Nanobody substitutions against a bacterial ACT domain-containing protein

The target is a bacterial ACT domain-containing protein: MHRIDFRTDTPLDDLPRALDILRKLNYRLRAVAMTADDEGPARISISFSPNGLLSVETFAALVQRLPGVVDARHVAPAVAAPARQNDASLRESVFA

The starting nanobody, numbered sequentially along its chain: EVQLVESGGGLVQPGGSLRLSCAASGYTGPITFFGWYRQAPGKGREFVAAIVLDYFIEYADSVKGRFTISRDNSKNTVYLQMNSLRAEDTAVYYCAAQFEGGRRPAYWGQGTQVTVSS

Predicted starting complex, target first:
């Protein structure tokens, strides 16, 4: 399971936009969490299962382009076996 | 049925150019990923370039500055302009597409051979 974390001052705009990107890429949504407190912009985490050709790093770059987003990053799964392969290997698996 | 048809491959000398085309037909929704992969003999398939969500362009590091991807939405066609070709670019080039709400995670063409040789 993959996660993208980002911060935004405008979560009511950027969270729906990030979710719409995920939907257009046919990714499967697993969880959404948001914390908004006095320490700064809202912190949002979206957990998902990737599907298809797009790398998860490209999805992170798309979220980073959203107007209010300041710090989008992908958190890879912590399981040791998958950690030896990157998203390019996922693309190869889909073809095979 | 979705079909992807590649064209434009061939034999070219190092430093030369080729332009690949891939036409998509038979789809029922927006194309959300339209691009190219390649596979050299004895190697795995590798990403080359794609247009994502009709506006985000991504290139593999090995082709940046030499290859240009573009799309003609009126013809549902993606193009790959390949300049400054090198021997290591020799591969079968595959068109790949993903559709919003598509039944498969990916659709693939049958491939077109590109050979860069003196």
């Amino acid at each position: 399971m993959h996660r993208i974390d980002f911060r935004t001052d405008t979560p009511l705009d950027d969270l729906p936009r990030a979710l719409d990107i995920l939907r257009k890429l046919n990714y499967r949504l697993r969880a959404v969490a948001m914390t908004a407190d006095d320490e700064g912009p809202a912190r949002i985490s979206i957990s998902f299962s990737p599907n298809g050709l797009l790398s998860v790093e490209t999805f992170a770059a798309l979220v980073q382009r959203l107007p209010g987003v300041v710090d989008a990053r992908h958190v890879a799964p912590a399981v040791a076996a998958p950690a030896r392969q990157n998203d390019a290997s996922l693309r190869e698996s889909v073809f095979a | 049925e979705v079909q992807l048809v590649e064209s434009g491959g061939g034999l070219v000398q190092p430093g030369g150019s080729l332009r690949l085309s891939c036409a998509a037909s038979g789809y029922t929704g927006p194309i959300t990923f339209f691009g190219w992969y390649r596979q050299a003999p004895g190697k795995g398939r590798e990403f080359v370039a794609a247009i994502v969500l009709d506006y985000f362009i991504e290139y593999a590091d090995s082709v940046k500055g030499r290859f240009t991807i573009s799309r003609d939405n009126s013809k549902n066609t993606v193009y790959l302009q390949m300049n400054s070709l090198r021997a290591e670019d020799t591969a079968v080039y595959y068109c790949a597409a993903q559709f919003e709400g598509g039944r498969r995670p990916a659709y693939w063409g049958q491939g077109t051979q590109v050979t860069v040789s003196s």

Nothing here is measured in a lab: the structures are predicted, and each effect is called from a computed assessment of the interface.

The first step, E100D in the binder's CDR3, ranks lower than the starting design, which remains the baseline. E100 forms a salt bridge with target R23 and rests against target K24. With aspartate, the binder has no reliable predicted pose. The charge is the same but the side chain is one carbon shorter, so reach may matter here.

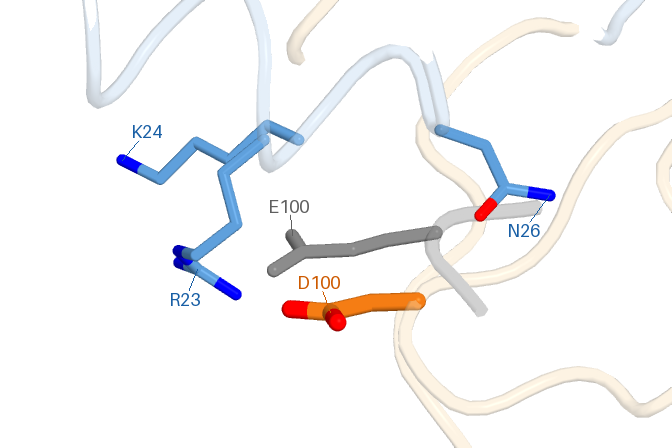
E100D beside target R23, K24 and N26, with the old side chain in gray, the new one in orange and target residues in blue. Only one of the repeated predictions is pictured each time, with dashes for its possible hydrogen bonds; the text follows the consensus of the predictions, so the two can differ.

A106M, also in CDR3, is expected to hurt. The alanine lies against target L53, and the methionine variant cannot be placed with confidence. Both residues are nonpolar, which suggests that the longer one lacks room.

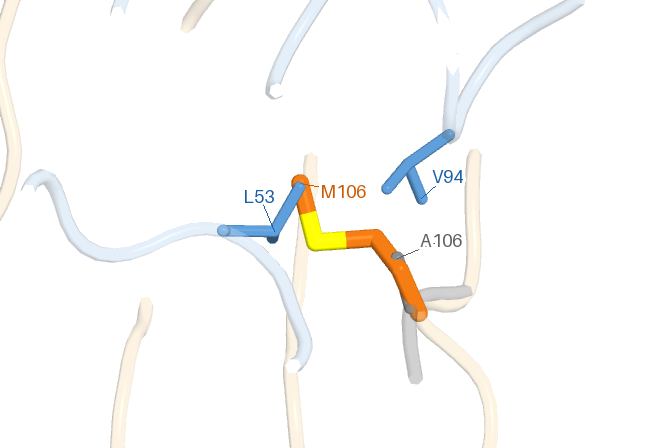
A106M laid onto the earlier design's pose, with target L53 and V94.

Next door, P105S scores level with the baseline and is not kept. Proline and serine both just graze target N51, G52 and L53. The pose shifts and the binder's L53 picks up target L25, with no net benefit.

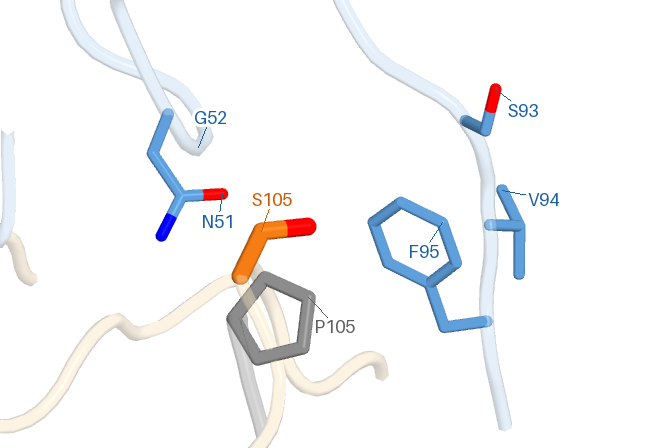
P105S with target N51, G52 and S93 to F95.

Combining V52Y in CDR2 with A106D gives a design that ranks far lower. Binder V52 and A106 sit against target L54 and L53 respectively, and the variant has no dependable pose. A bulky ring could crowd the first leucine, and a charge is a poor partner for the second, but either substitution could be responsible.

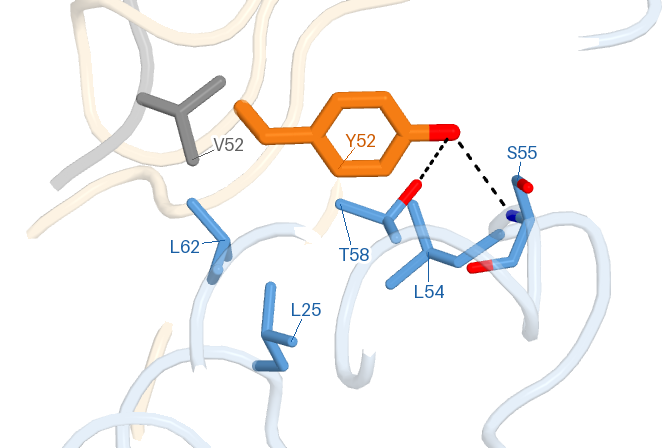
V52Y with target L25, L54, S55, T58 and L62.

G101S is expected to make a weaker binder. The backbone of this CDR3 glycine hydrogen-bonds to target N26. Serine makes no lasting contact, and the bond passes to binder G102. Glycine can adopt backbone angles that other residues find costly, and the loop may rely on that freedom.

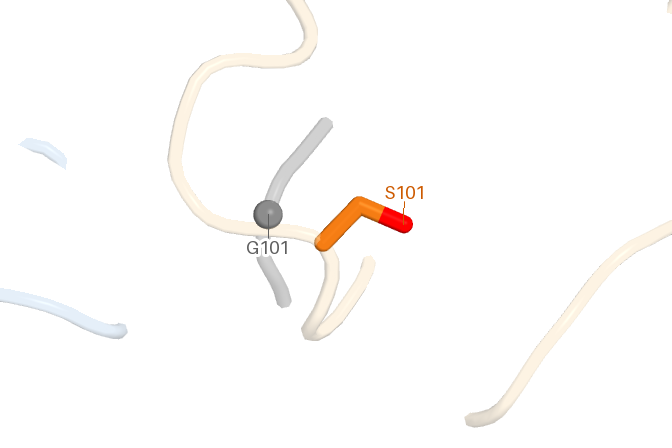
G101S, with the old binder laid onto the new pose and no target residue near enough to draw.

The CDR2 pair L53V and F56W leaves the ranking about where it was. Binder L53 touches target I21 and K24, whereas valine meets K24, L25 and L62 in a shifted pose. Tryptophan keeps the phenylalanine's contacts with target L62 and R65 but gives up T58. Binder D54 gains a salt bridge to target K24, while binder E58 and E100 lose some packing. Gains and losses may cancel, and the baseline stays.

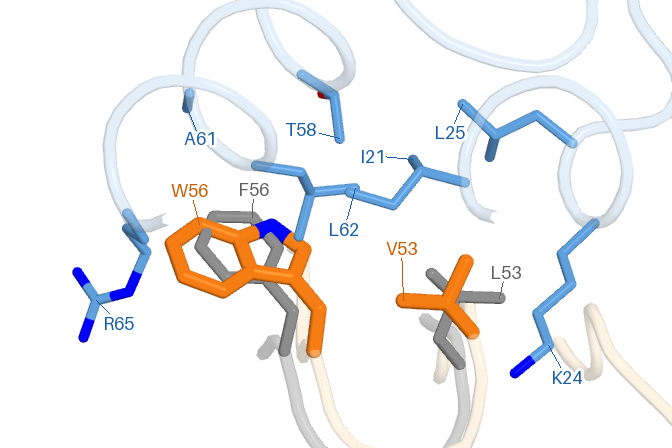
L53V and F56W with target I21, K24, L25, T58, L62 and R65.

With G102Y in CDR3, the design again scores about the same. The glycine only brushes target N26, while the tyrosine hydrogen-bonds to it through its backbone, with no evident role for the ring. Binder L53 gains target L25, and binder E100 stops packing against target K24. The substitution is set aside.

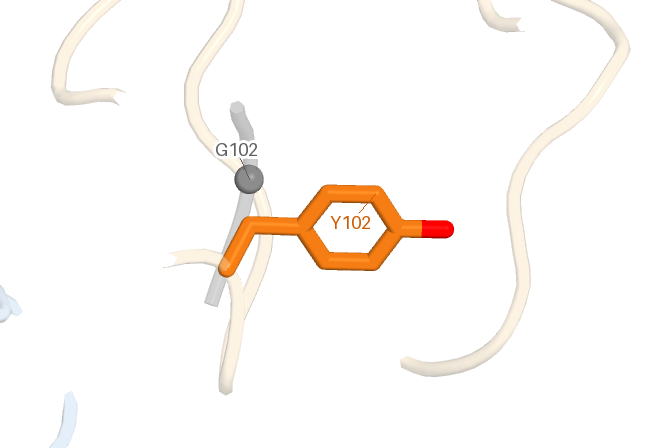
G102Y, with no target residue near enough to draw.

F56D together with E58H scores below the baseline. In CDR2, F56 covers target T58, L62 and R65, and E58 hydrogen-bonds to target T58. No trustworthy pose emerges once both are replaced. Losing either the aromatic surface or the carboxylate could account for that.

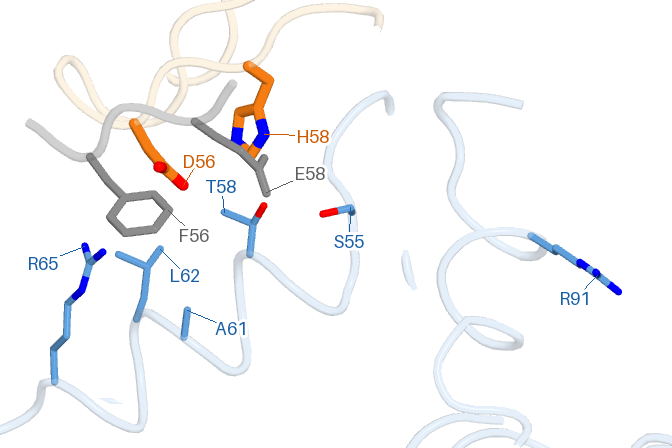
F56D and E58H with target S55, T58, A61, L62 and R65.

The next step pairs Q98I with G102Q in CDR3, and it ranks higher. Q98 hydrogen-bonds to the backbone of target L25 and L53. Isoleucine gives up those bonds and nestles against target L25, N26 and L53, while binder V52 and L53 also gain contact with target L25. Q102, like the glycine before it, hardly reaches target N26. Nonpolar packing among the leucines is a plausible explanation, though neither substitution is tested alone. Both enter the baseline.

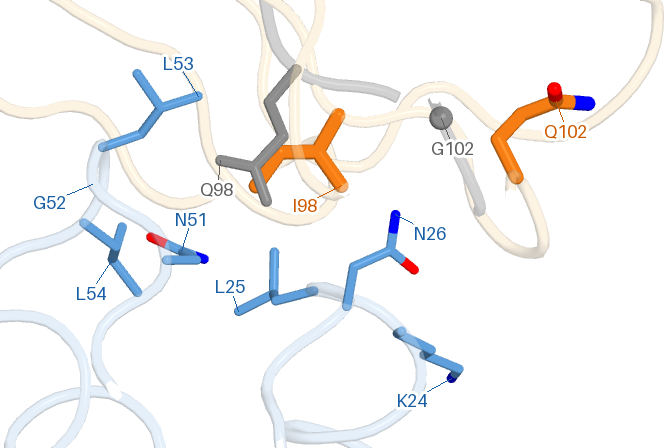
Q98I and G102Q with target K24 to N26 and N51 to L54.

On this new baseline, L53I plus I98F is expected to be a much weaker binder. At binder position 53, isoleucine holds on to target I21 and K24 but loses the L25 and L62 contacts that leucine now makes. F98 keeps target N26 and L53 and trades L25 for N51. The pose moves, and binder E58 and A96 lose packing too. Both substitutions are hydrophobic, so the likely problem is shape, at one site or both.

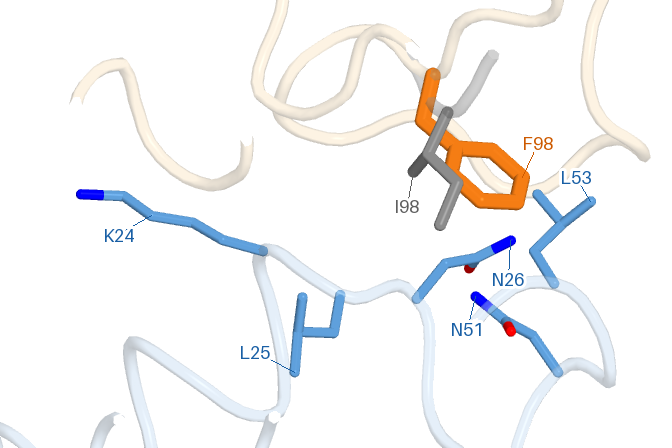
I98F with target K24, L25, N26, N51 and L53.

V52E with F99Q also scores far below the baseline. Binder V52 lies against target L25 and L54, but glutamate leaves them for a salt bridge with target K24. Q99 loses the backbone hydrogen bond that F99 makes to target N26. In the altered pose, binder D54 also pairs with K24, and binder F33 and F47 find new packing. However, binder T32 loses its hydrogen bond to K24, and binder L53 leaves both K24 and L25. The new salt bridges apparently cannot make up for what is displaced.

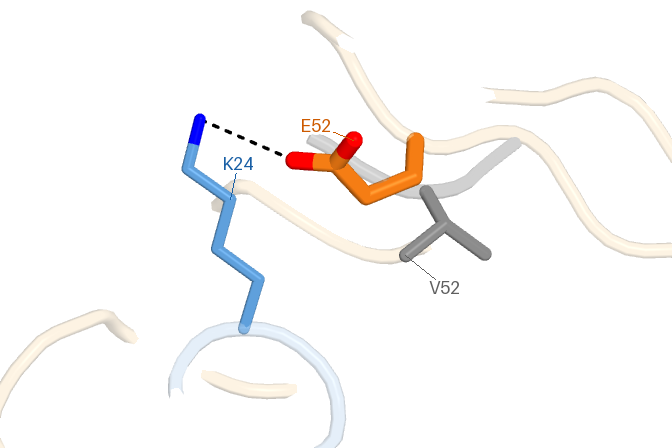
V52E with target K24, the old binder laid onto the new pose.

In CDR1, T32L ranks lower. The threonine both touches target K24 and hydrogen-bonds to its backbone, and leucine can keep only the packing. Binder Y55, A96 and I98 each lose a contact, although the backbone of binder P105 gains a bond to target N26. The small hydroxyl-bearing side chain may help hold the binder in position.

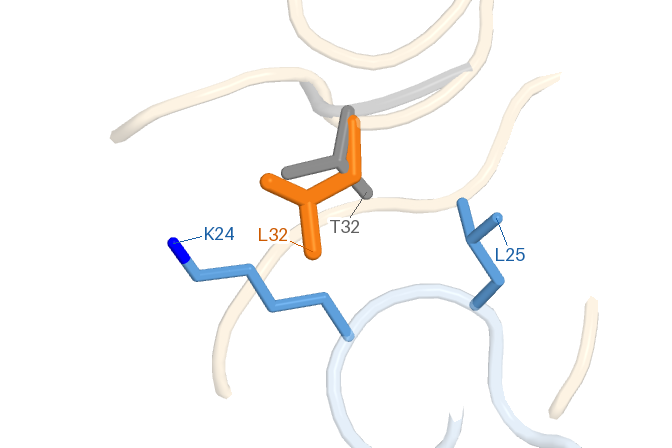
T32L with target K24 and L25, the old binder laid onto the new pose.

T32V combined with P105S is expected to hurt as well. Valine is close to threonine in shape but has no hydroxyl, and it leaves target K24 for L25. S105 stays at the fringe, near target N26 and N51, while binder Y55, F56 and E100 all lose some packing. Since P105S was neutral on the earlier baseline, the missing hydrogen bond at position 32 is the likelier cause.

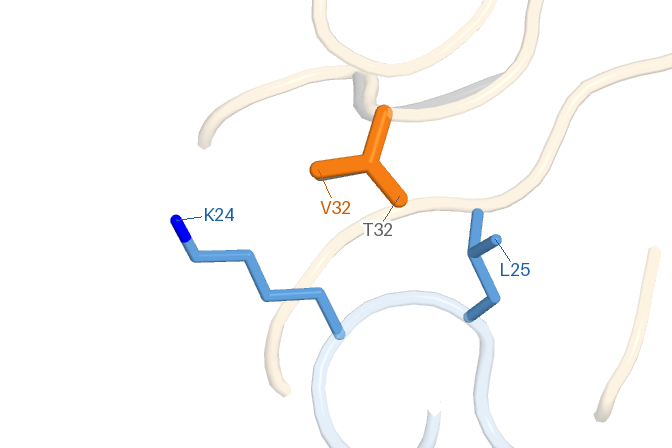
T32V with target K24 and L25, the old binder laid onto the new pose.

F33V in CDR1 and F56Y in CDR2 together score above the baseline. Valine contacts target L53 and L54 just as phenylalanine does, and Y56 lies on target T58, A61 and L62 just as F56 does. Binder V52, E58 and A96 actually lose some packing, so the contacts do not explain the gain or say which substitution brings it. Both are carried forward.

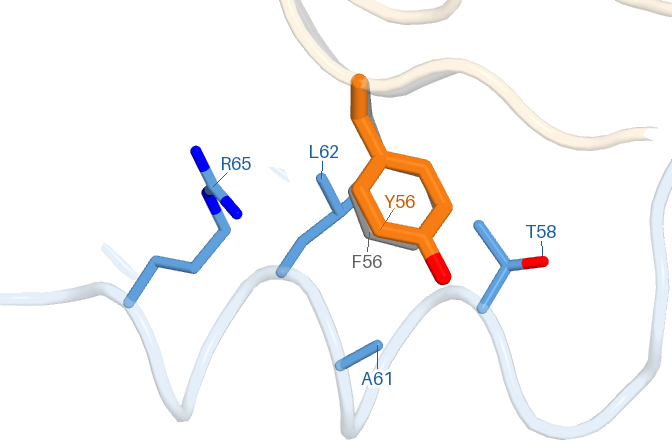
F56Y with target T58, A61, L62 and R65, the old binder laid onto the new pose.

R104G, in CDR3, is expected to make a stronger binder and joins the baseline. Arginine and glycine both hydrogen-bond to target N26 through the backbone, so the contacts offer no explanation. Glycine might let the loop settle more easily, or it might help to remove a positive charge from a binder that faces target R23 and K24.

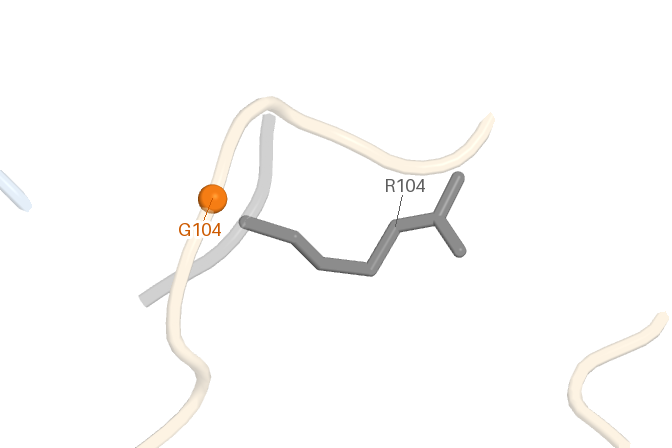
R104G, with no target residue near enough to draw.

L53V, this time by itself, ranks lower. The binder's leucine spans target I21, K24 and L62, and the shorter valine reaches only the last two. Valine also missed I21 in the neutral pairing with F56W, where the different baseline or the other new contacts may have masked the cost.

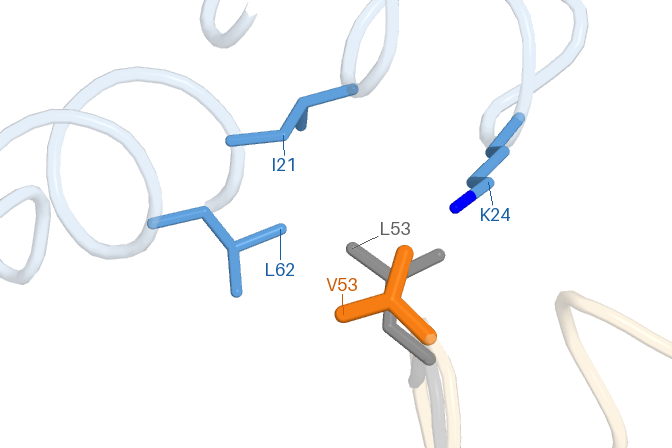
L53V with target I21, K24 and L62.

Y55D in CDR2 with I98M in CDR3 is expected to be a weaker binder. Y55 rests on target L62 and R65, and aspartate replaces that packing with a salt bridge to R65. Methionine keeps the isoleucine's contacts with target N26 and L53, and binder E58 gains a hydrogen bond to target S55. The ring may be worth more than an exposed charge pair, although methionine's flexibility could also contribute.

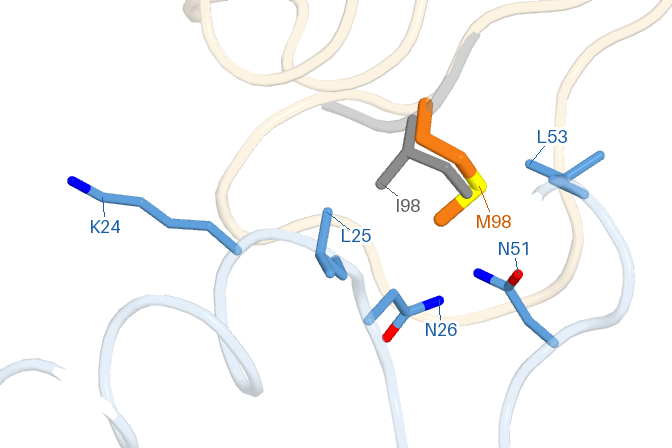
I98M with target K24, L25, N26, N51 and L53.

E58L in CDR2 ranks far lower. The glutamate hydrogen-bonds to target T58 and to the backbone of target S55, whereas leucine merely leans on T58. Extra packing by binder L53, A96 and I98 does not rescue it. This polar spot seems to need a hydrogen-bonding partner.

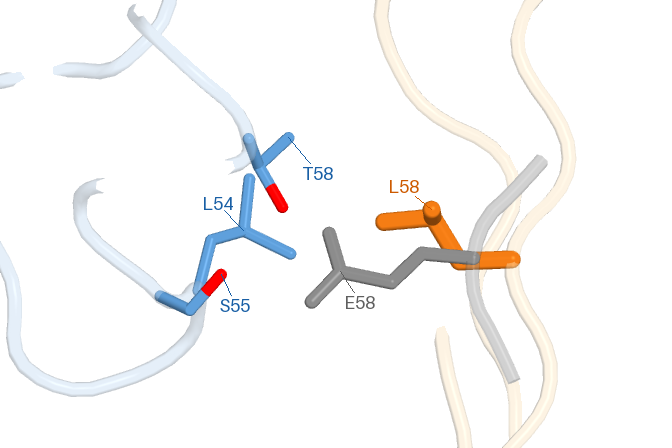
E58L with target L54, S55 and T58.

The best design is therefore the baseline reached with R104G, carrying F33V, F56Y, Q98I, G102Q and R104G. It ranks far higher than the start, and its interface is predicted with confidence.

Its sequence is: EVQLVESGGGLVQPGGSLRLSCAASGYTGPITVFGWYRQAPGKGREFVAAIVLDYYIEYADSVKGRFTISRDNSKNTVYLQMNSLRAEDTAVYYCAAIFEGQRGPAYWGQGTQVTVSS

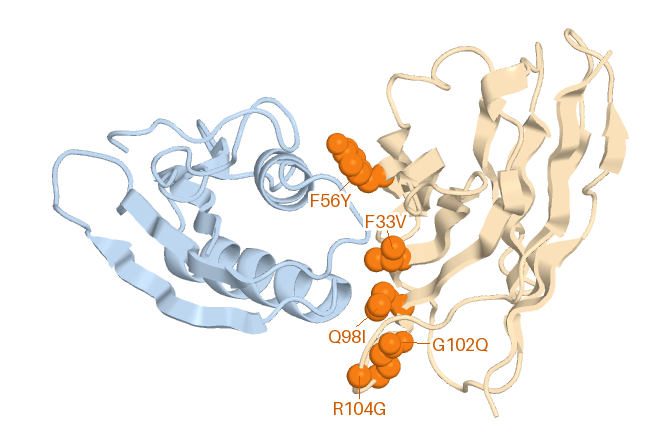
The final complex, with the target in pale blue, the binder in pale orange and the side chains that differ from the start as orange spheres.

Against this target, the predictions favor well-fitted nonpolar side chains over the leucines L25, L53 and L54. The binder supplies V33, V52, I98 and a small A106, supported by framework Y37 and W108 on target L53, with Y37 also bonding to its backbone. Binder position 53 does best as leucine, reaching target I21, K24 and L62. Aromatic rings at binder positions 55 and 56 suit the helix bearing target L62 and R65.

Around that core, the predictions favor specific polar partners: binder T32 for the backbone of target K24, E58 for target S55 and T58, and a full-length E100 for target R23. Glycines are preferred at binder positions 101 and 104, in the loop whose backbone meets target N26, while positions 102 and 105 appear more tolerant.

They disfavor nonpolar replacements for binder T32 or E58, and a larger residue at 106. On the evidence of paired substitutions, it also seems best to avoid bulky rings at binder positions 52 and 98, and acidic residues at 52, 55, 56 and 106, even where these offer a new salt bridge.